Scientist: The target is Archease: MPYEYIEHTADLGFRVYGETLKELFESAIEAVMESMVERKGSSEKKEMEYSDIADTYEDLLVDLLSEIIFQVEVENKVFVDWNVEINDKRIDAQLVYEEFDPRIHNLKLEIKSVTYHNLKIRKEGKYYIAEIVCDI

The starting nanobody, numbered sequentially, is: EVQLVESGGGLVQPGRSLTLSCAASGFTLDRSRMGWYRQAPGKQRELVAAIRRDVTNYADSVKGRFTISRDNAKNSIYLQMNSLRPEDTALYYCAAVVTYNYRRNWYWGQGTQVTVSS

The predicted pose of the binder on its target:
Amino acid sequence: MPYEYIEHTADLGFRVYGETLKELFESAIEAVMESMVERKGSSEKKEMEYSDIADTYEDLLVDLLSEIIFQVEVENKVFVDWNVEINDKRIDAQLVYEEFDPRIHNLKLEIKSVTYHNLKIRKEGKYYIAEIVCDI
Amino acid sequence: EVQLVESGGGLVQPGRSLTLSCAASGFTLDRSRMGWYRQAPGKQRELVAAIRRDVTNYADSVKGRFTISRDNAKNSIYLQMNSLRPEDTALYYCAAVVTYNYRRNWYWGQGTQVTVSS
Repeated sequence: MPYEYIEHTADLGFRVYGETLKELFESAIEAVMESMVERKGSSEKKEMEYSDIADTYEDLLVDLLSEIIFQVEVENKVFVDWNVEINDKRIDAQLVYEEFDPRIHNLKLEIKSVTYHNLKIRKEGKYYIAEIVCDI
Repeated sequence: EVQLVESGGGLVQPGRSLTLSCAASGFTLDRSRMGWYRQAPGKQRELVAAIRRDVTNYADSVKGRFTISRDNAKNSIYLQMNSLRPEDTALYYCAAVVTYNYRRNWYWGQGTQVTVSS
């Protein structure tokens, strides 16, 4: 199970999971996209690249999700698939998207920002886990 | 207070070059993700290029023509735009993702206009 909603007043919270950092980051993208947009159909697929490097994996994650949110809210993209590669605090991602089309996409939720509230990527047994809180 | 001030826009002919500058204040850019975005009339704002430290990211439409760079001593980023085309005409914005009051937010400049025409 890649994520679950958590109870949080006036905010949106996710707990995301992965057996690798790649899977954890991909689960976070999935959680954000499923919260923001409902897909009822399919259209032409387009691709974009995302690359970054940071001092911590938490910074990498927050900045990735911030870009995803920007692309959805401002550039009207709907991400439908992703391949994230993480190596030594560098991320290289291929993102697959559709242009927003109100005939096949519904906006569910506006996310204003990703916060550092209690954000820590931790390993418990075979899983990496993070709790992510966003302002709405 | 985070501020971003763009400069260097103007009117240029197709095939020519232009360099944009963005001076940042209120944070140190050496660890921050920064970038250039552009918005043409009637279009959505789109990513042009982004940088953190030595890692860069470019839109497909500008790869091989535009180069983003940074100068930590001047707390500035630059966009070198070569082989300019009319479709590069847009208002160019500097952007930064910065932690302020325990939140990671986008900050934007006011933009500098680039017009490419004969």

All structures and outcomes here come from computational prediction, not from measurement.

Round 1 makes N57->R in the binder. What happens?

Colleague: N57 hydrogen-bonds to the target's E49 backbone and rests against its Y50. The mutation is predicted to be very harmful. No reliable binding mode emerges, perhaps because arginine is too long here.

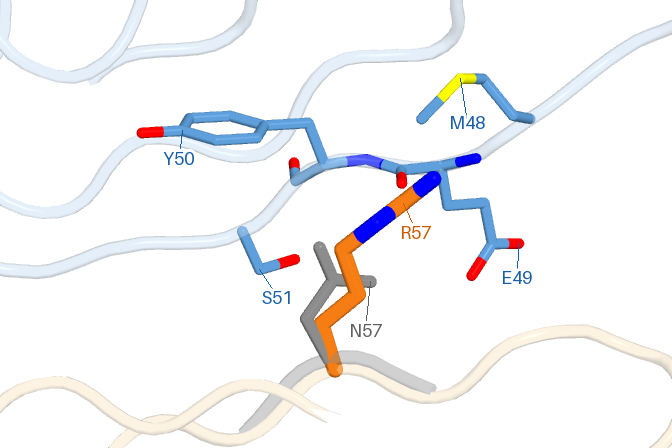
N57->R overlaid on the reference pose, with the old side chain gray, the new one orange and target M48 to S51 blue. Here and below, any dashes link polar atoms that lie close in one sampled model; the description keeps to bonds found in a majority of the models.

Scientist: What about R53->I with N57->V?

Colleague: Binder R53 touches target I53 and forms a salt bridge with target D55, while N57 adjoins target E49 and Y50. Predicted binding is far weaker. The complex is uncertain, and losing either polar contact could be responsible.

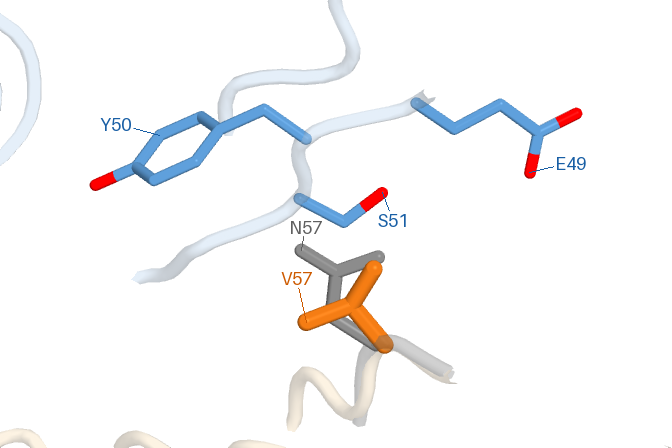
N57->V overlaid on the reference pose, near target E49, Y50 and S51.

Scientist: And N57->D with R104->G?

Colleague: Besides N57, this replaces an arginine that pairs with target D59 and D63 and contacts V62 and Y116 there. The combination is predicted to be very harmful, leaving no dependable placement. Aspartate may repel target E49, or glycine may loosen CDR3.

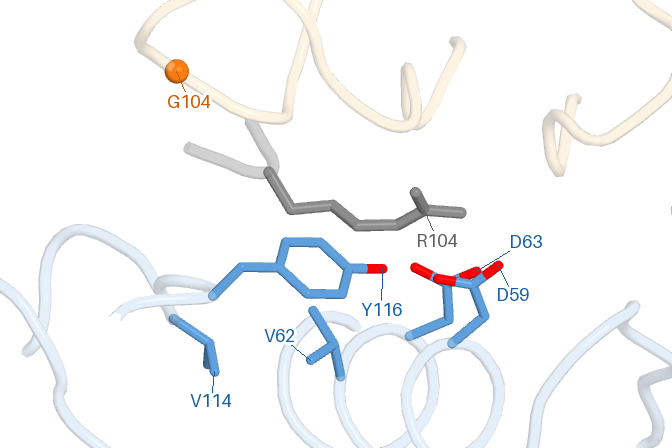
R104->G overlaid on the reference pose, near target D59, V62, D63 and Y116.

Scientist: What does R52->K do in round 4?

Colleague: R52 reaches the target's D52 and D63, its I53 backbone and its A54. The variant is predicted to bind more tightly and becomes the reference. Lysine keeps both salt bridges and the backbone hydrogen bond, and now leans on target I53, so its slimmer tip may fit better. Elsewhere, binder R45 pairs with target E75, while binder Y37 and L47 lose hydrogen bonds.

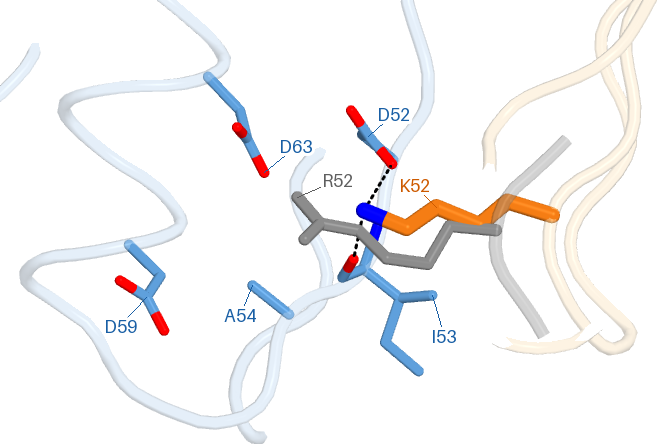
R52->K with target D52, I53, A54 and D63.

Scientist: With K52 carried forward, how does R33->L fare?

Colleague: R33 lies against target Y50 and pairs with target E67. Leucine is predicted to be very harmful. It makes no lasting contact, probably lacking the reach and charge this acidic patch calls for.

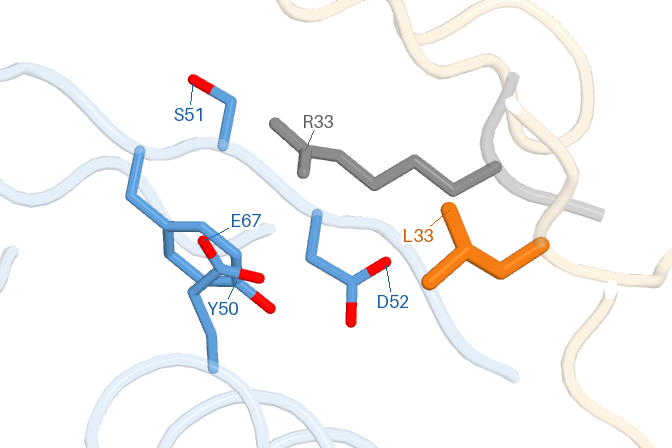
R33->L with target Y50, D52 and E67.

Scientist: Suppose R33->L comes with N57->L?

Colleague: Both original residues touch target Y50, and N57 now also meets target S51. This variant is predicted to bind much more weakly. Unlike R33->L alone, it has no clear docking position, suggesting that leucine also suits position 57 poorly.

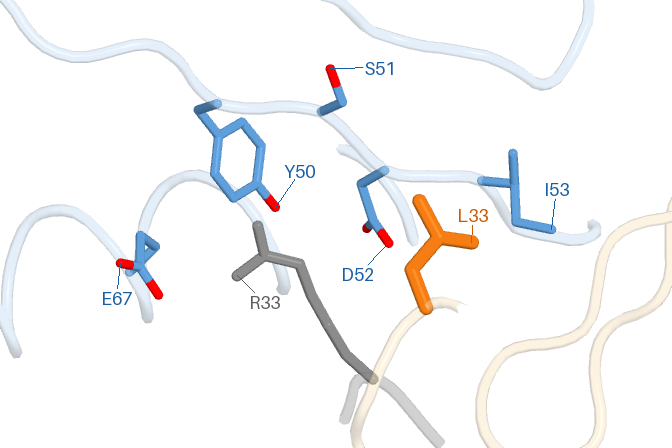
R33->L with target Y50 to I53 and E67.

Scientist: What comes of T56->R with R104->Y?

Colleague: T56 only grazes target S51, while R104 pairs with target D63 and touches target S66. The prediction is much weaker binding. R56 finds no stable partner, and Y104 sits against target V62 and D63 without the salt bridge. Added bulk at either site may be the cost.

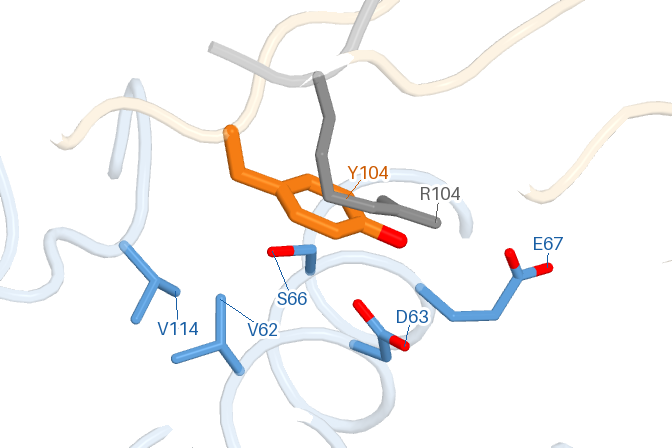
R104->Y with target V62, D63 and S66.

Scientist: Round 8 combines R31->K and R104->S. What follows?

Colleague: R31 pairs with target D55, and R104 still meets target D63 and S66. Together the mutations are predicted to be helpful, and both enter the reference. K31 keeps its salt bridge, and S104 hydrogen-bonds to target S66. Target Y116 gains contact with binder T99 and a backbone hydrogen bond with binder Y102. A small residue at 104 may let CDR3 settle closer, though neither mutation is assessed alone.

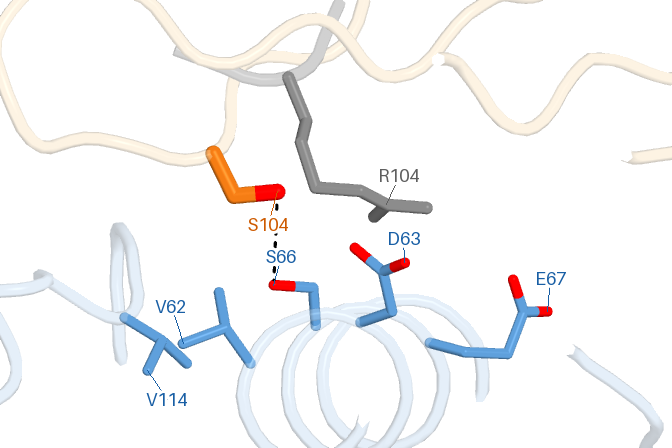
R104->S with target D63, S66 and V114.

Scientist: How about R33->L with V55->S?

Colleague: R33 engages target Y50, S51 and E67, while V55 nestles among target S51, D52, I53 and R90. The pair is predicted to be very harmful, with no trustworthy arrangement. Losing R33 could suffice, so serine's share is unclear.

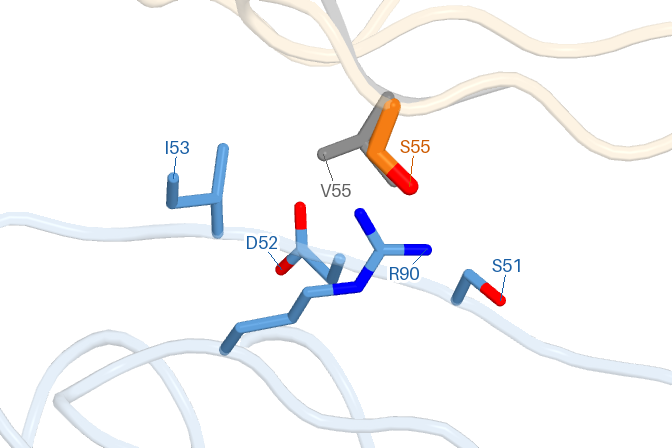
V55->S overlaid on the reference pose, near target S51, D52, I53 and R90.

Scientist: And R53->L with Y102->D?

Colleague: R53 contacts target I53 and D55, and Y102 bonds to target Y116 through their backbones. Binding is predicted to weaken sharply. L53 still touches target I53 but loses the salt bridge, while D102 keeps the backbone bond. Both mutations make the binder less positive, which probably suits this acidic surface badly.

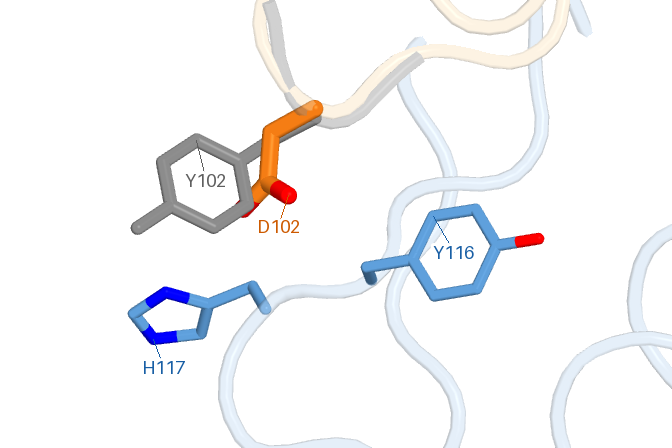
Y102->D with target Y116 and H117.

Scientist: What do K52->L and T56->Q do together?

Colleague: K52 bridges target D52 and D63 and bonds to the target's I53 backbone, while T56 brushes target S51. They are predicted to be very harmful replacements. The binder's placement becomes uncertain, plausibly because leucine cannot balance those acids, although glutamine may contribute.

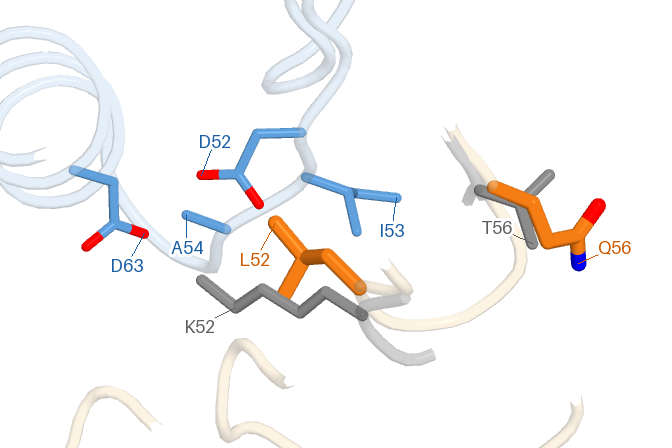
K52->L and T56->Q overlaid on the reference pose, near target D52, I53, A54 and D63.

Scientist: Round 12 brings Y102->I and S104->A. How does it compare?

Colleague: Y102 holds the backbone of target Y116, and S104 bonds to target S66. This design is predicted to bind more tightly and takes over as the reference. I102 retains the backbone bond and touches target H117, while A104 forms a backbone-to-backbone hydrogen bond with target V114. Target D52 also switches its salt bridge from binder K52 to R33. The two mutations may jointly align CDR3 along the edge of the target's strand.

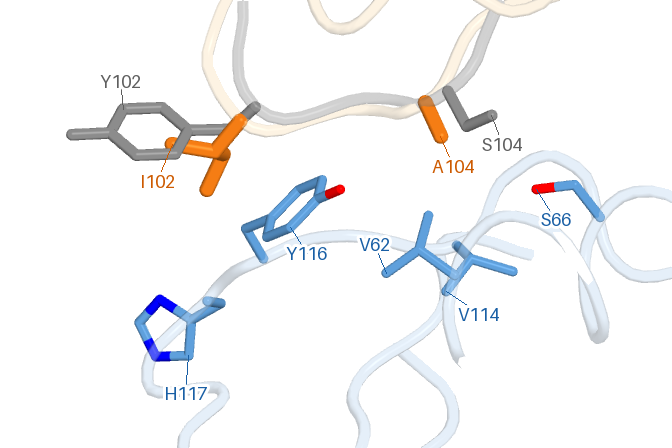
Y102->I and S104->A with target S66, V114, Y116 and H117.

Scientist: From there, what about R33->L with I102->L?

Colleague: R33 now pairs with target D52 and E67 beside target Y50, and I102 meets target Y116 and H117. Far weaker binding is predicted, without a well-defined complex. Removing R33's charge is the likely cause, so this says little about L102.

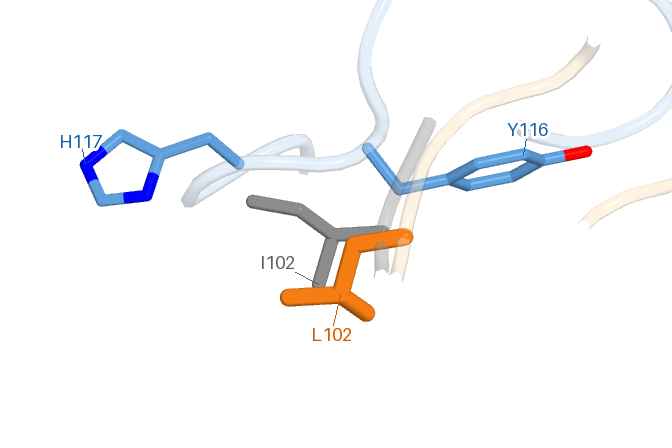
I102->L with target Y116 and H117.

Scientist: And R33->W alone?

Colleague: It replaces the same link to target Y50, D52 and E67, and is predicted to be very harmful. Tryptophan touches and hydrogen-bonds to target D52, but size and a hydrogen bond apparently cannot substitute for the salt bridges.

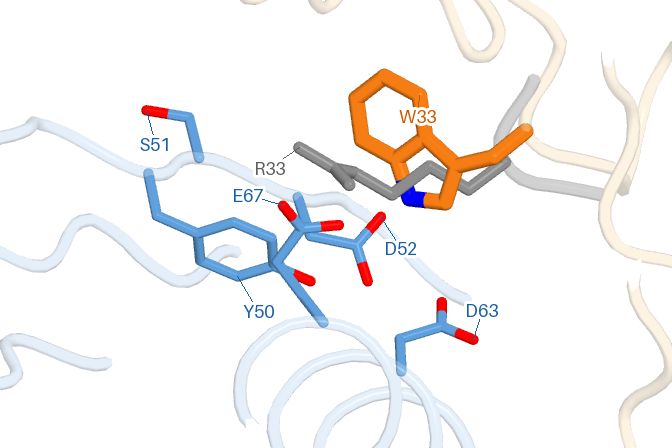
R33->W with target Y50, D52 and E67.

Scientist: What happens with R33->K and T99->V?

Colleague: R33 spans those same acids, and T99 rests on target Y116. The variant is predicted to bind much more weakly. V99 preserves its contact, but K33 pairs only with target E67, losing target Y50 and D52. Arginine's broad, forked tip may be needed to reach both acids, though valine's effect cannot be separated out.

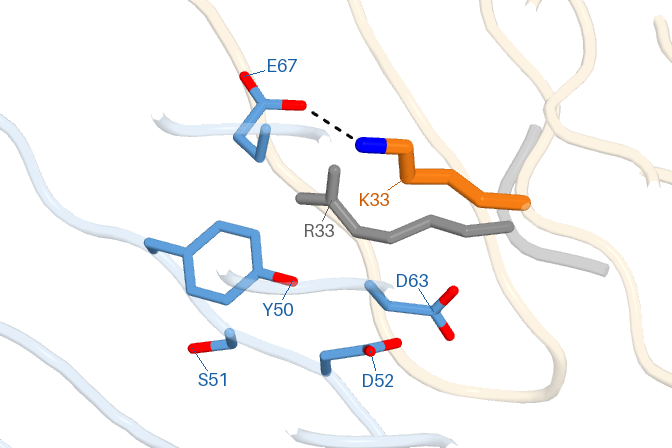
R33->K with target Y50, D52 and E67.

Scientist: Which design is best overall?

Colleague: The round 12 design, carrying R31->K, R52->K, Y102->I and R104->A relative to the start, is predicted to bind far more tightly than the starting nanobody, with a confidently modelled interface.

Its sequence is: EVQLVESGGGLVQPGRSLTLSCAASGFTLDKSRMGWYRQAPGKQRELVAAIKRDVTNYADSVKGRFTISRDNAKNSIYLQMNSLRPEDTALYYCAAVVTYNIRANWYWGQGTQVTVSS

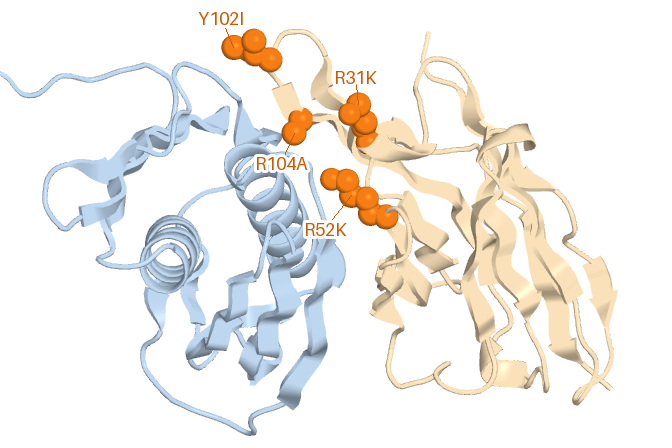
The final complex, with Archease pale blue, the binder pale orange and side chains that differ from the start as orange spheres.

Scientist: So what does this target want from a binder?

Colleague: The predictions favor positive side chains facing its acids: binder K31 and R53 at target D55, lysine at binder 52 beside target D63, and especially arginine at binder 33 between target D52 and E67. In CDR3 they favor isoleucine at 102 together with a small residue at 104, allowing backbone bonds to target Y116 and V114, while binder R103 pairs with target D135.

The best model also keeps compact V55 and polar N57 along the target's Y50 to I53 strand. Binder Y37, W106 and W108 surround target F70, although no round varies them.

The predictions argue most directly against replacing R33 or putting arginine at 57. With less certainty, since those mutations come in pairs, they also disfavor other changes at binder 57, removing the charge at 52 or 53, adding bulk at 56 and introducing acidic residues at the interface.